# Varying a nanobody against a Flavobacterium nucleotidyltransferase domain

The target is a polymerase beta nucleotidyltransferase domain-containing protein from Flavobacterium.

Target sequence: MLSKSQLHIIIETLKPYHPKKIGLFGSVARNEENIESDIDILFSLHKPIGLFTLSKIHFELEEKLHRKVDLISENGLNKFIKEKVLKEVRYFYEN

Starting nanobody, numbered sequentially along the chain: EVQLVESGGGLVQPGGSLRLSCAASGFTVSSYLMAWFRQAPGKEREGVSGIRSSEGKIYYADSVKGRFTISSDNAKNTVYLQMNSLRPEDTAVYYCARFVISIGGGDIGYFRMYWGKGTLVTVSS

Predicted starting complex, target first:
């Protein structure tokens, strides 16, 4: 699980885009992470955001967290991947 | 291992030209959406130009359209940015990027980027 300060970084980076929910999944959500583990972030927004905005968010997160980041938006997942992700996601922000 | 190495930055006078190169390894540039971004001091990173060479699709930000040309040499696995008629506001660190995206129902789902370390372009008298 990430530290409170790491979770705050994720929340503040996404906050300008008005997220509904933010969660973790993968090895970080299962407490199996190590320093090489990617941070898999699931989010949902009230409306989709464009490629350049996602690029800016991704860069900012990796810069601040010093870890590789995967960004996953619920709305764009196919149903098989979505089911797998939702089984293990741990939400830490809901608006 | 995916690597992106930018080169060709430097100091140039207004009105001058530079050609940036992005040498890629660990993947084939023609198979991905590739892009140049830039970040000026104190500013947010912004998209400059993109290319998906397999589909012949090219994008330019309005601020660089007509002055910058993106291209790729697939045999050398390299993406280029030819920058002409440079202005002081083009001063920035320029980054090569590779997108990894999935799309479902018209929306982006999975999103990750690979970034190079950047090359500095300074446009000054």
């Amino acid at each position: 699980m990430l530290s409170k300060s790491q979770l705050h970084i994720i929340i503040e980076t996404l906050k300008p885009y008005h997220p509904k929910k933010i969660g973790l999944f993968g090895s970080v959500a299962r407490n199996e992470e190590n320093i090489e583990s990617d941070i898999d972030i699931l989010f949902s927004l009230h409306k989709p955001i464009g490629l350049f905005t996602l690029s800016k968010i991704h860069f900012e997160l990796e810069e601040k967290l010093h870890r590789k980041v995967d960004l996953i938006s619920e709305n764009g997942l196919n149903k098989f991947i979505k089911e797998k992700v939702l089984k293990e996601v741990r939400y830490f922000y809901e608006n | 291992e995916v690597q992106l190495v930018e080169s060709g930055g430097g100091l140039v006078q207004p009105g001058g030209s530079l050609r940036l190169s992005c040498a890629a390894s660990g993947f084939t540039v023609s198979s991905y959406l590739m892009a140049w971004f830039r970040q000026a001091p104190g500013k947010e990173r912004e998209g400059v130009s993109g290319i998906r060479s397999s589909e012949g699709k090219i994008y330019y930000a309005d601020s660089v359209k007509g002055r910058f040309t993106i291209s790729s040499d697939n045999a050398k696995n390299t993406v280029y940015l030819q920058m002409n008629s440079l202005r002081p506001e083009d001063t920035a660190v320029y980054y090569c990027a590779r997108f990894v995206i999935s799309i479902g129902g018209g929306d982006i789902g999975y999103f990750r980027m690979y970034w190079g370390k950047g090359t500095l372009v300074t446009v000054s008298s």

Nothing here was measured: every structure and every effect on binding is a model's prediction.

## F99H

The binder's Phe99, in the CDR3 loop, rests against Leu51 in a target helix. Replacing it with histidine is predicted to diminish binding sharply. His99 keeps that contact and adds a hydrogen bond to target Ser55, so the contacts alone don't explain the drop.

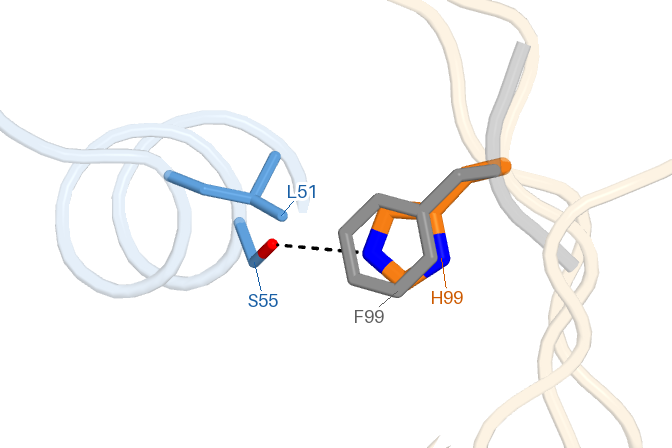
F99H beside target Leu51 and Ser55, with the old side chain in gray, the new one in orange and target residues in blue. Each close-up shows one of several predicted models, with close polar atoms joined by dashes; some don't hold up in repeat predictions, and the text doesn't count them.

## F111L

Phe111, also in CDR3, lies against the target's Leu51, Leu54, Ser55, His58 and Leu71, and forms a backbone hydrogen bond with Leu71. With leucine here, computed binding goes far down. The model cannot place the nanobody with confidence. In these surroundings, the smaller side chain may fill the largely hydrophobic patch too poorly.

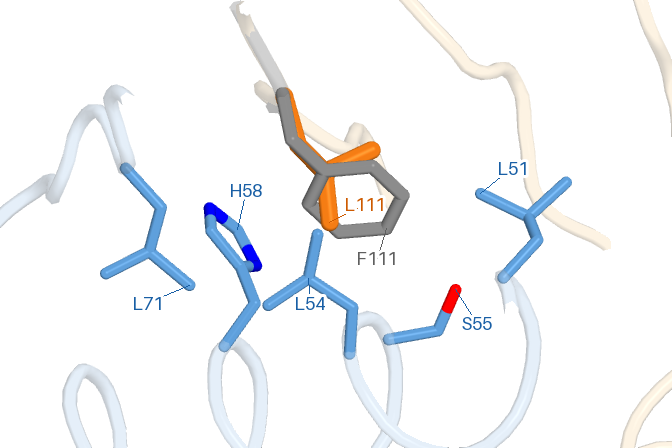
F111L with target Leu51, Leu54, Ser55, His58 and Leu71.

## L33I, D107S and F111V

Leu33 in CDR1 grazes target Leu51, Asp107 in CDR3 brushes target Pro48, Asn75 and Gly76, and Phe111 covers the hydrophobic patch. The predicted effect of replacing all three is strongly negative. No reliable pose emerges. Valine's short reach at 111 is a plausible cause, though the other replacements may contribute.

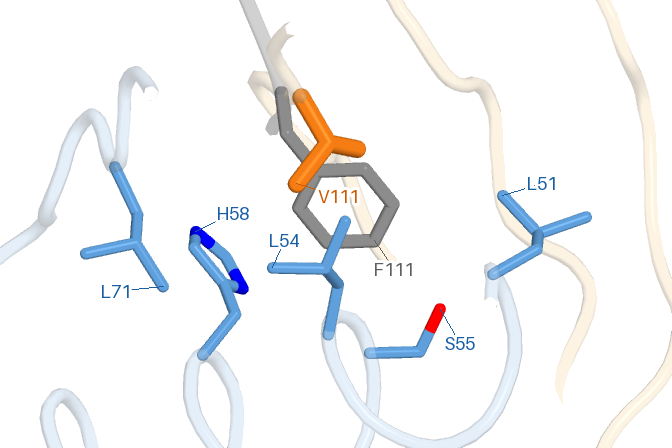
F111V with target Leu51, Leu54, Ser55, His58 and Leu71.

## F99V

Valine takes the place of the binder's ring that leans on target Leu51. This variant is less likely to bind, by the model. Val99 hardly reaches Leu51, and the binder's Ile101 and Trp115 lose their packing on target Leu51 and Ser55, respectively. Although Arg112 settles against target Asp70, the shorter side chain seems to loosen the fit along the helix.

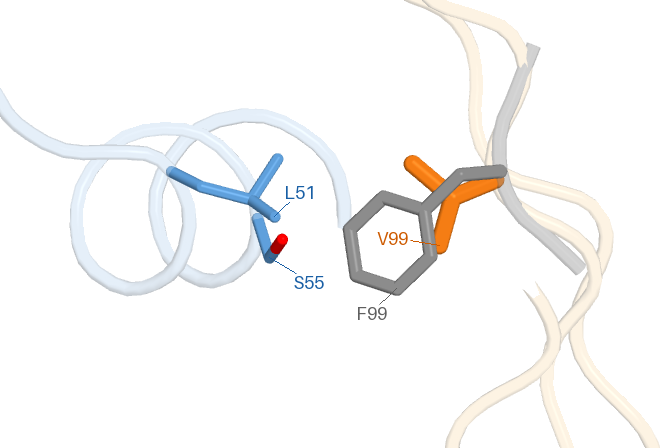
F99V near target Leu51 and Ser55.

## D107S, F111Y and R112P

Alongside the lightly engaged Asp107 and the closely packed Phe111, this variant changes Arg112, which forms salt bridges with target Asp38 and Asp70. Computed binding goes down steeply, leaving no trustworthy pose. Proline removes a positive charge and constrains the backbone, while tyrosine brings a hydroxyl to a greasy site. Either could be responsible.

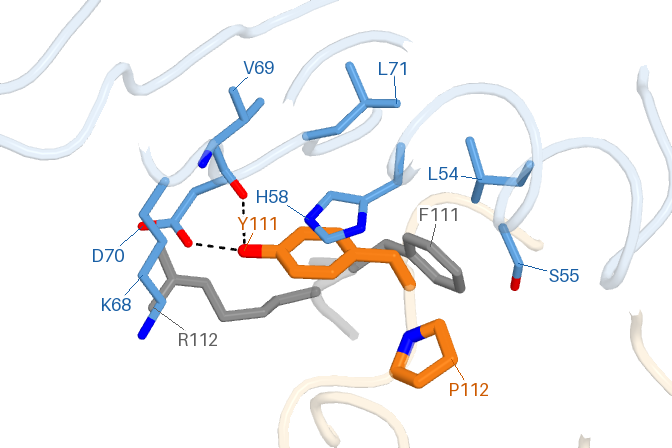
F111Y and R112P with target Leu54, Ser55, His58, Lys68, Val69, Asp70 and Leu71.

## D107M and Y110I

Asp107 sits at the rim of the interface, while Tyr110 lies over Asp70 and Ile72 of a target strand and hydrogen-bonds to Asp70. The two replacements are predicted to diminish binding greatly. The model finds no convincing arrangement. Isoleucine has neither tyrosine's flat face nor its hydroxyl, which may matter, but its effect cannot be separated from methionine's.

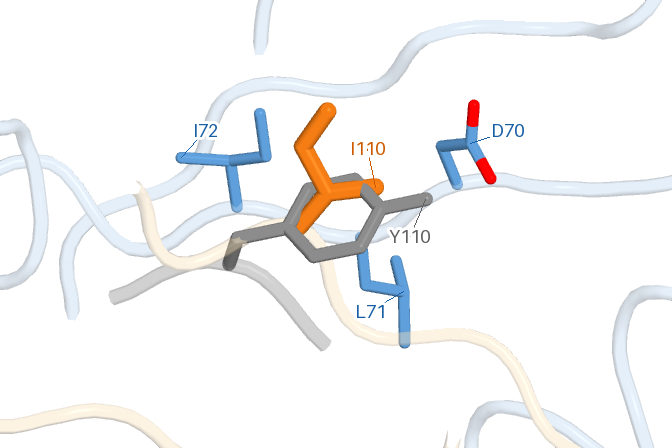
Y110I beside target Asp70, Leu71 and Ile72.

## G104E and D107R

In CDR3, Gly104 makes a backbone hydrogen bond with target Gly76, and Asp107 only skims that same loop and Pro48. The predicted effect of this pair is positive, and it becomes the running best. Glu104 gives up the hydrogen bond but packs against target Asn78, while Arg107 lies against Asn75. Longer side chains probably reach more of this exposed loop, though neither replacement is tested alone.

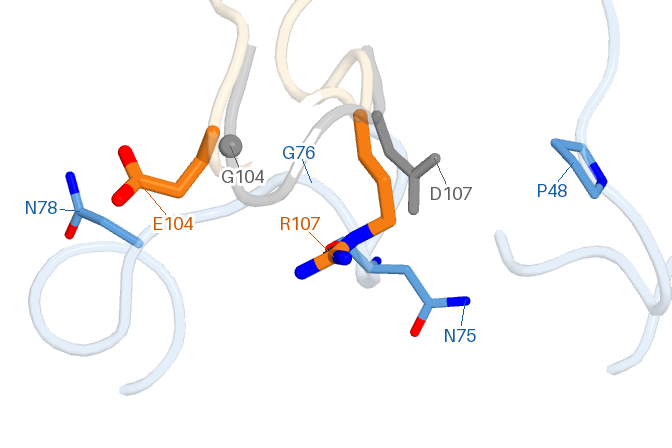
G104E and D107R with target Pro48, Asn75, Gly76 and Asn78.

## G109I, Y110A and R112G

The binder's Gly109 forms a backbone hydrogen bond with target Ser73, Tyr110 holds Asp70 and Ile72, and Arg112 pairs with Asp38 and Asp70. With all three replaced, the nanobody is far less likely to bind than the running best, by the model. Its position becomes uncertain. Losing both side chains that engage Asp70, while adding bulk at 109, plausibly undoes the hold on the target strand.

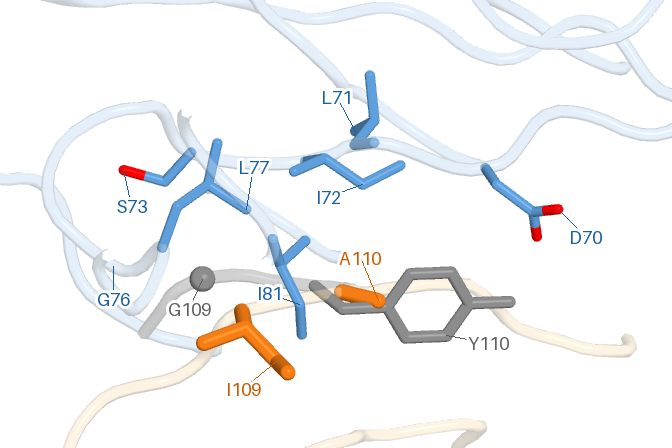
G109I and Y110A with target Asp70, Leu71, Ile72, Ser73, Gly76, Leu77 and Ile81.

## F111L and M113V

Phe111 spans the target's leucine patch, and nearby Met113 touches target Ser55 and His58, its backbone hydrogen-bonding to His58. Computed binding stays about level, so the running best is unchanged. Leu111 keeps Leu51, Leu54 and the backbone bond to Leu71, and Val113 preserves methionine's contacts. The binder's Phe99 gains packing on target Ser55, and Ile108 on Leu51, perhaps offsetting the lost ring.

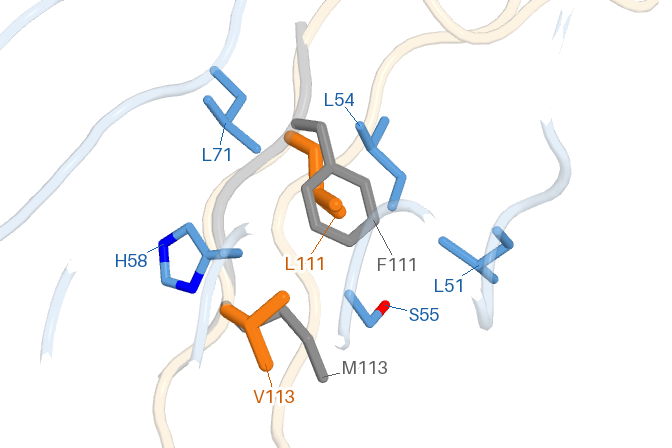
F111L and M113V with target Leu51, Leu54, Ser55, His58 and Leu71.

## S102G, G109H and Y110F

Within CDR3, Ser102 just reaches target Gly76, Gly109 bonds to the Ser73 backbone, and Tyr110 bonds to Asp70. The predicted effect is heavily negative. His109 keeps the backbone bond and adds contact with target Gly76 and Leu77, but Gly102 makes no lasting contact and Arg107 leaves target Asn75. Phe110 still covers Asp70 and Ile72, without the hydrogen bond. That missing bond or crowding at 109 could account for the result.

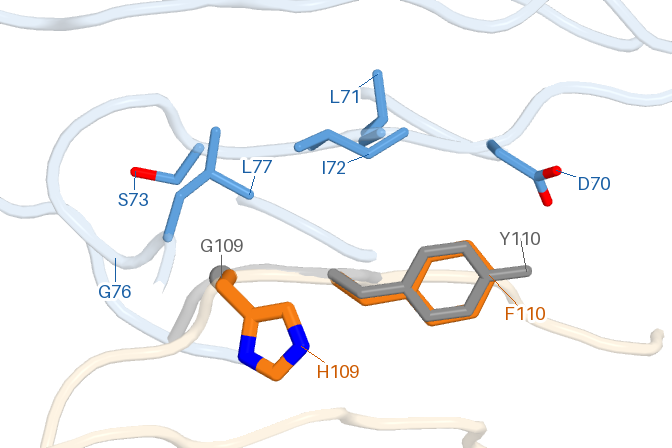
G109H and Y110F with target Asp70, Leu71, Ile72, Ser73, Gly76 and Leu77.

## F111L with Glu104 and Arg107 in place

Here leucine alone replaces the running best's Phe111, which bridges the target helix and Leu71. Computed binding goes down. Leu111 retains only target Leu54 and the backbone bond to Leu71, although Ile108 gains contact with Leu51. Since the same replacement was neutral alongside M113V, valine at 113 appears to help accommodate it.

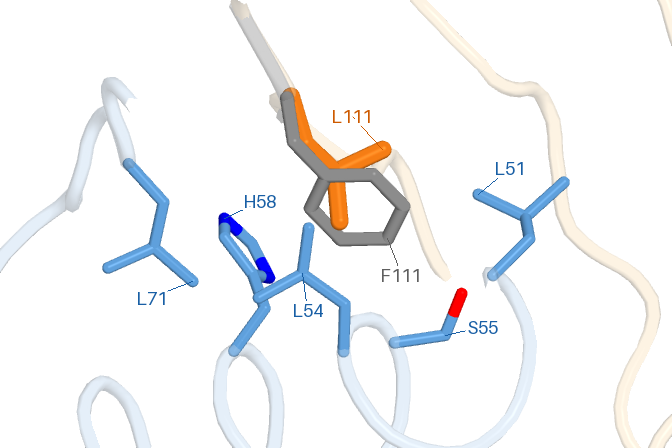
F111L amid target Leu51, Leu54, Ser55, His58 and Leu71.

## F99H and F111L

Both binder phenylalanines that touch target Leu51 change together. The pair is predicted to diminish binding. His99 contacts Leu51 and hydrogen-bonds to Ser55, Leu111 meets Leu51 and Leu54 and keeps its backbone bond, and Ile108 gains packing on Leu51. With methionine still at 113, these contacts apparently fail to make up for the two phenyl rings.

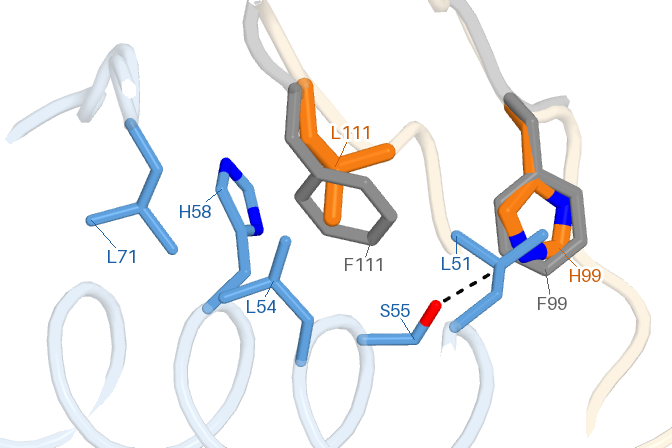
F99H and F111L with target Leu51, Leu54, Ser55, His58 and Leu71.

## F99P

Proline replaces the binder's Phe99, the neighbor of target Leu51 at the base of CDR3. By the model, the result is much less likely to bind. No dependable pose is found. Proline restricts the backbone and lacks an amide hydrogen, so it may distort the start of the loop.

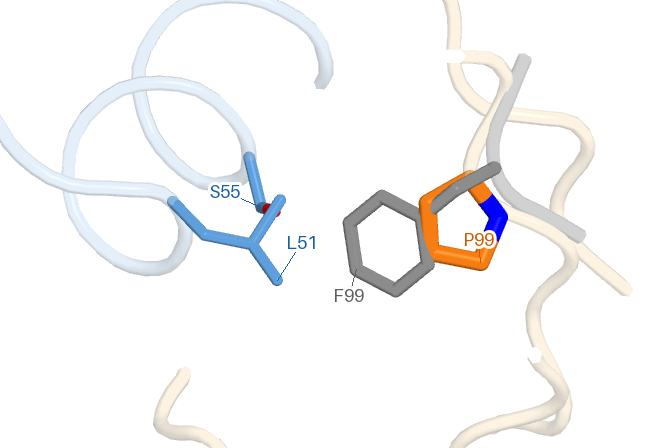
F99P near target Leu51 and Ser55.

## F99H, E104Y and M113V

The binder's Phe99 touches target Leu51, Glu104 touches Asn78, and Met113 sits against Ser55 and His58. Together, the replacements are predicted to boost binding, giving a new running best. His99 trades Leu51 packing for a hydrogen bond to Ser55, Tyr104 covers both Leu77 and Asn78, and Val113 keeps its predecessor's contacts. The binder's Leu33 and Ala35 now pack on target Leu51 and Phe52, respectively. This suggests a closer overall fit, for which no single replacement can take credit.

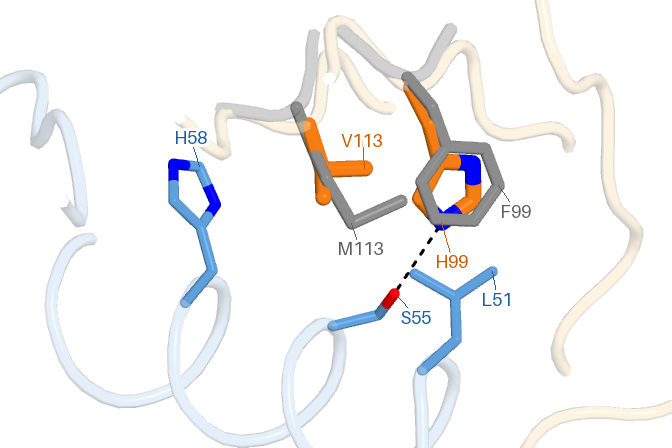
F99H and M113V with target Leu51, Ser55 and His58.

## V113L

The binder's Val113 nestles against target Ser55 and His58, with a backbone hydrogen bond to the latter. Swapping in leucine sends computed binding a long way down. Leu113 touches both residues but loses the hydrogen bond, while Ala35 parts from target Phe52 and Trp115 from Ser55. Methionine is longer yet kept the bond, so leucine's branching farther from the backbone is a likelier problem than length.

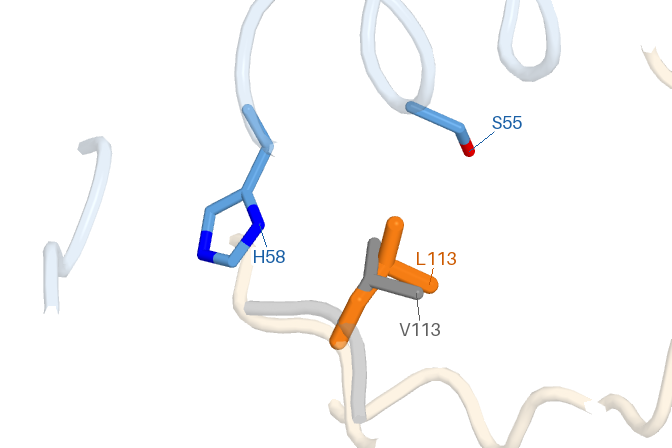
V113L beside target Ser55 and His58.

## F111L with His99, Tyr104 and Val113 in place

In the running best, Phe111 still contacts target Leu51, Leu54, Ser55, His58 and Leu71. With leucine there, the predicted effect is positive, and this variant takes over as the running best. Leu111 packs on Leu51 and Leu54 and keeps the backbone bond to Leu71, while His99 and Ile108 both gain contact with Leu51. Leucine's value evidently depends on the rest of the loop, which here may close more snugly around a smaller side chain.

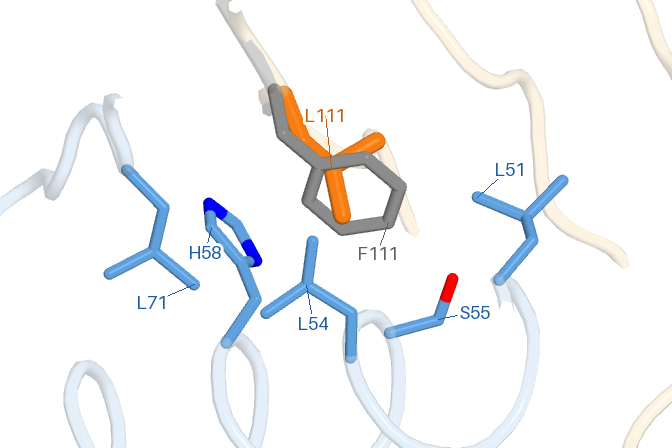
F111L among target Leu51, Leu54, Ser55, His58 and Leu71.

## Y104Q, R107K and R112G

The binder's Tyr104 lies on target Leu77 and Asn78, Arg107 on Asn75, and Arg112 pairs with Asp38 and Asp70. Replacing them is predicted to diminish binding severely. The nanobody shifts: Gln104 hydrogen-bonds to the backbone of Asn75 and Leu77, Lys107 scarcely meets Asn75, and Gly112 has no salt bridges. Despite some new contacts elsewhere, Gly109 loses its bond to target Ser73 and Tyr110 lets go of Asp70. Arg112 may have anchored this stretch, though its replacement is not isolated.

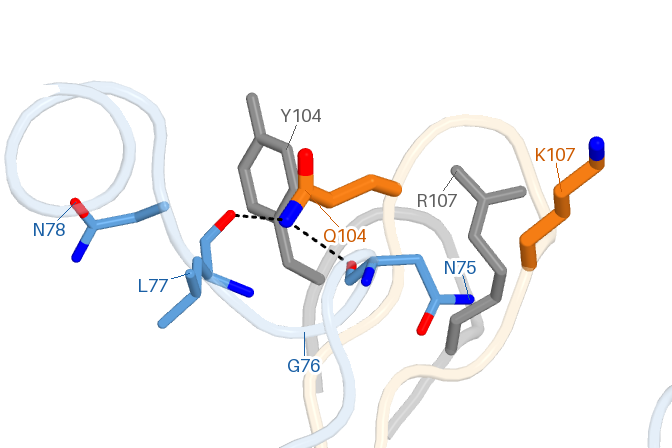
Y104Q and R107K with target Asn75, Gly76, Leu77 and Asn78.

## The resulting design

The best design overall carries F99H, G104Y, D107R, F111L and M113V. It has a confidently modelled interface and is far more likely to bind than the starting nanobody, by the model.

Final sequence: EVQLVESGGGLVQPGGSLRLSCAASGFTVSSYLMAWFRQAPGKEREGVSGIRSSEGKIYYADSVKGRFTISSDNAKNTVYLQMNSLRPEDTAVYYCARHVISIYGGRIGYLRVYWGKGTLVTVSS

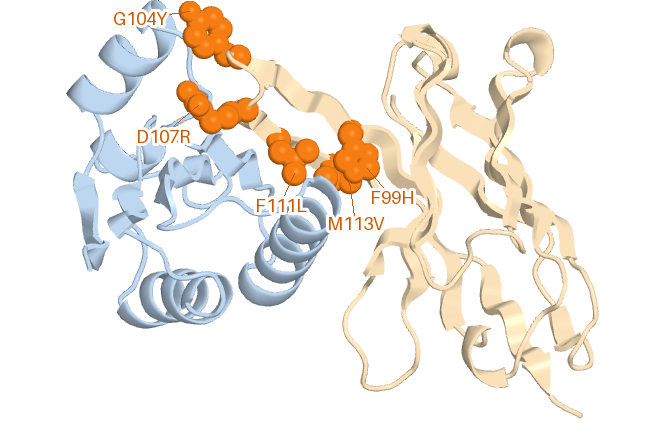
The whole final complex, with the target in pale blue, the binder in pale orange and side chains that differ from the start as orange spheres.

## What this target wants from a binder

The predictions favor hydrophobic cover for the target helix. Binder Leu33, Ile101, Ile108 and Leu111 gather around target Leu51 and Leu54, while Ala35, Phe37 and Trp115 cover Phe52, Ser55 and Phe59. In the framework, Glu44 forms a salt bridge with target Lys56, and Arg45 packs on Phe59.

Along the target strand, the favored designs keep backbone hydrogen bonds from binder positions 109 and 111, with glycine at 109, tyrosine at 110 and a positive arginine at 112 facing Asp38 and Asp70. Every variant altering those three side chains fares much worse, though always with several replacements at once. At the target loop from Asn75 to Asn78, the model favors large side chains such as Tyr104 and Arg107.

Binder positions 99, 111 and 113 are best chosen together. His99 and Leu111 each lower computed binding in the starting design, yet both belong in the best one, alongside Tyr104 and Val113. The predictions argue against valine or proline at 99, leucine at 113, and stripping away the side chains that hold target Asp70.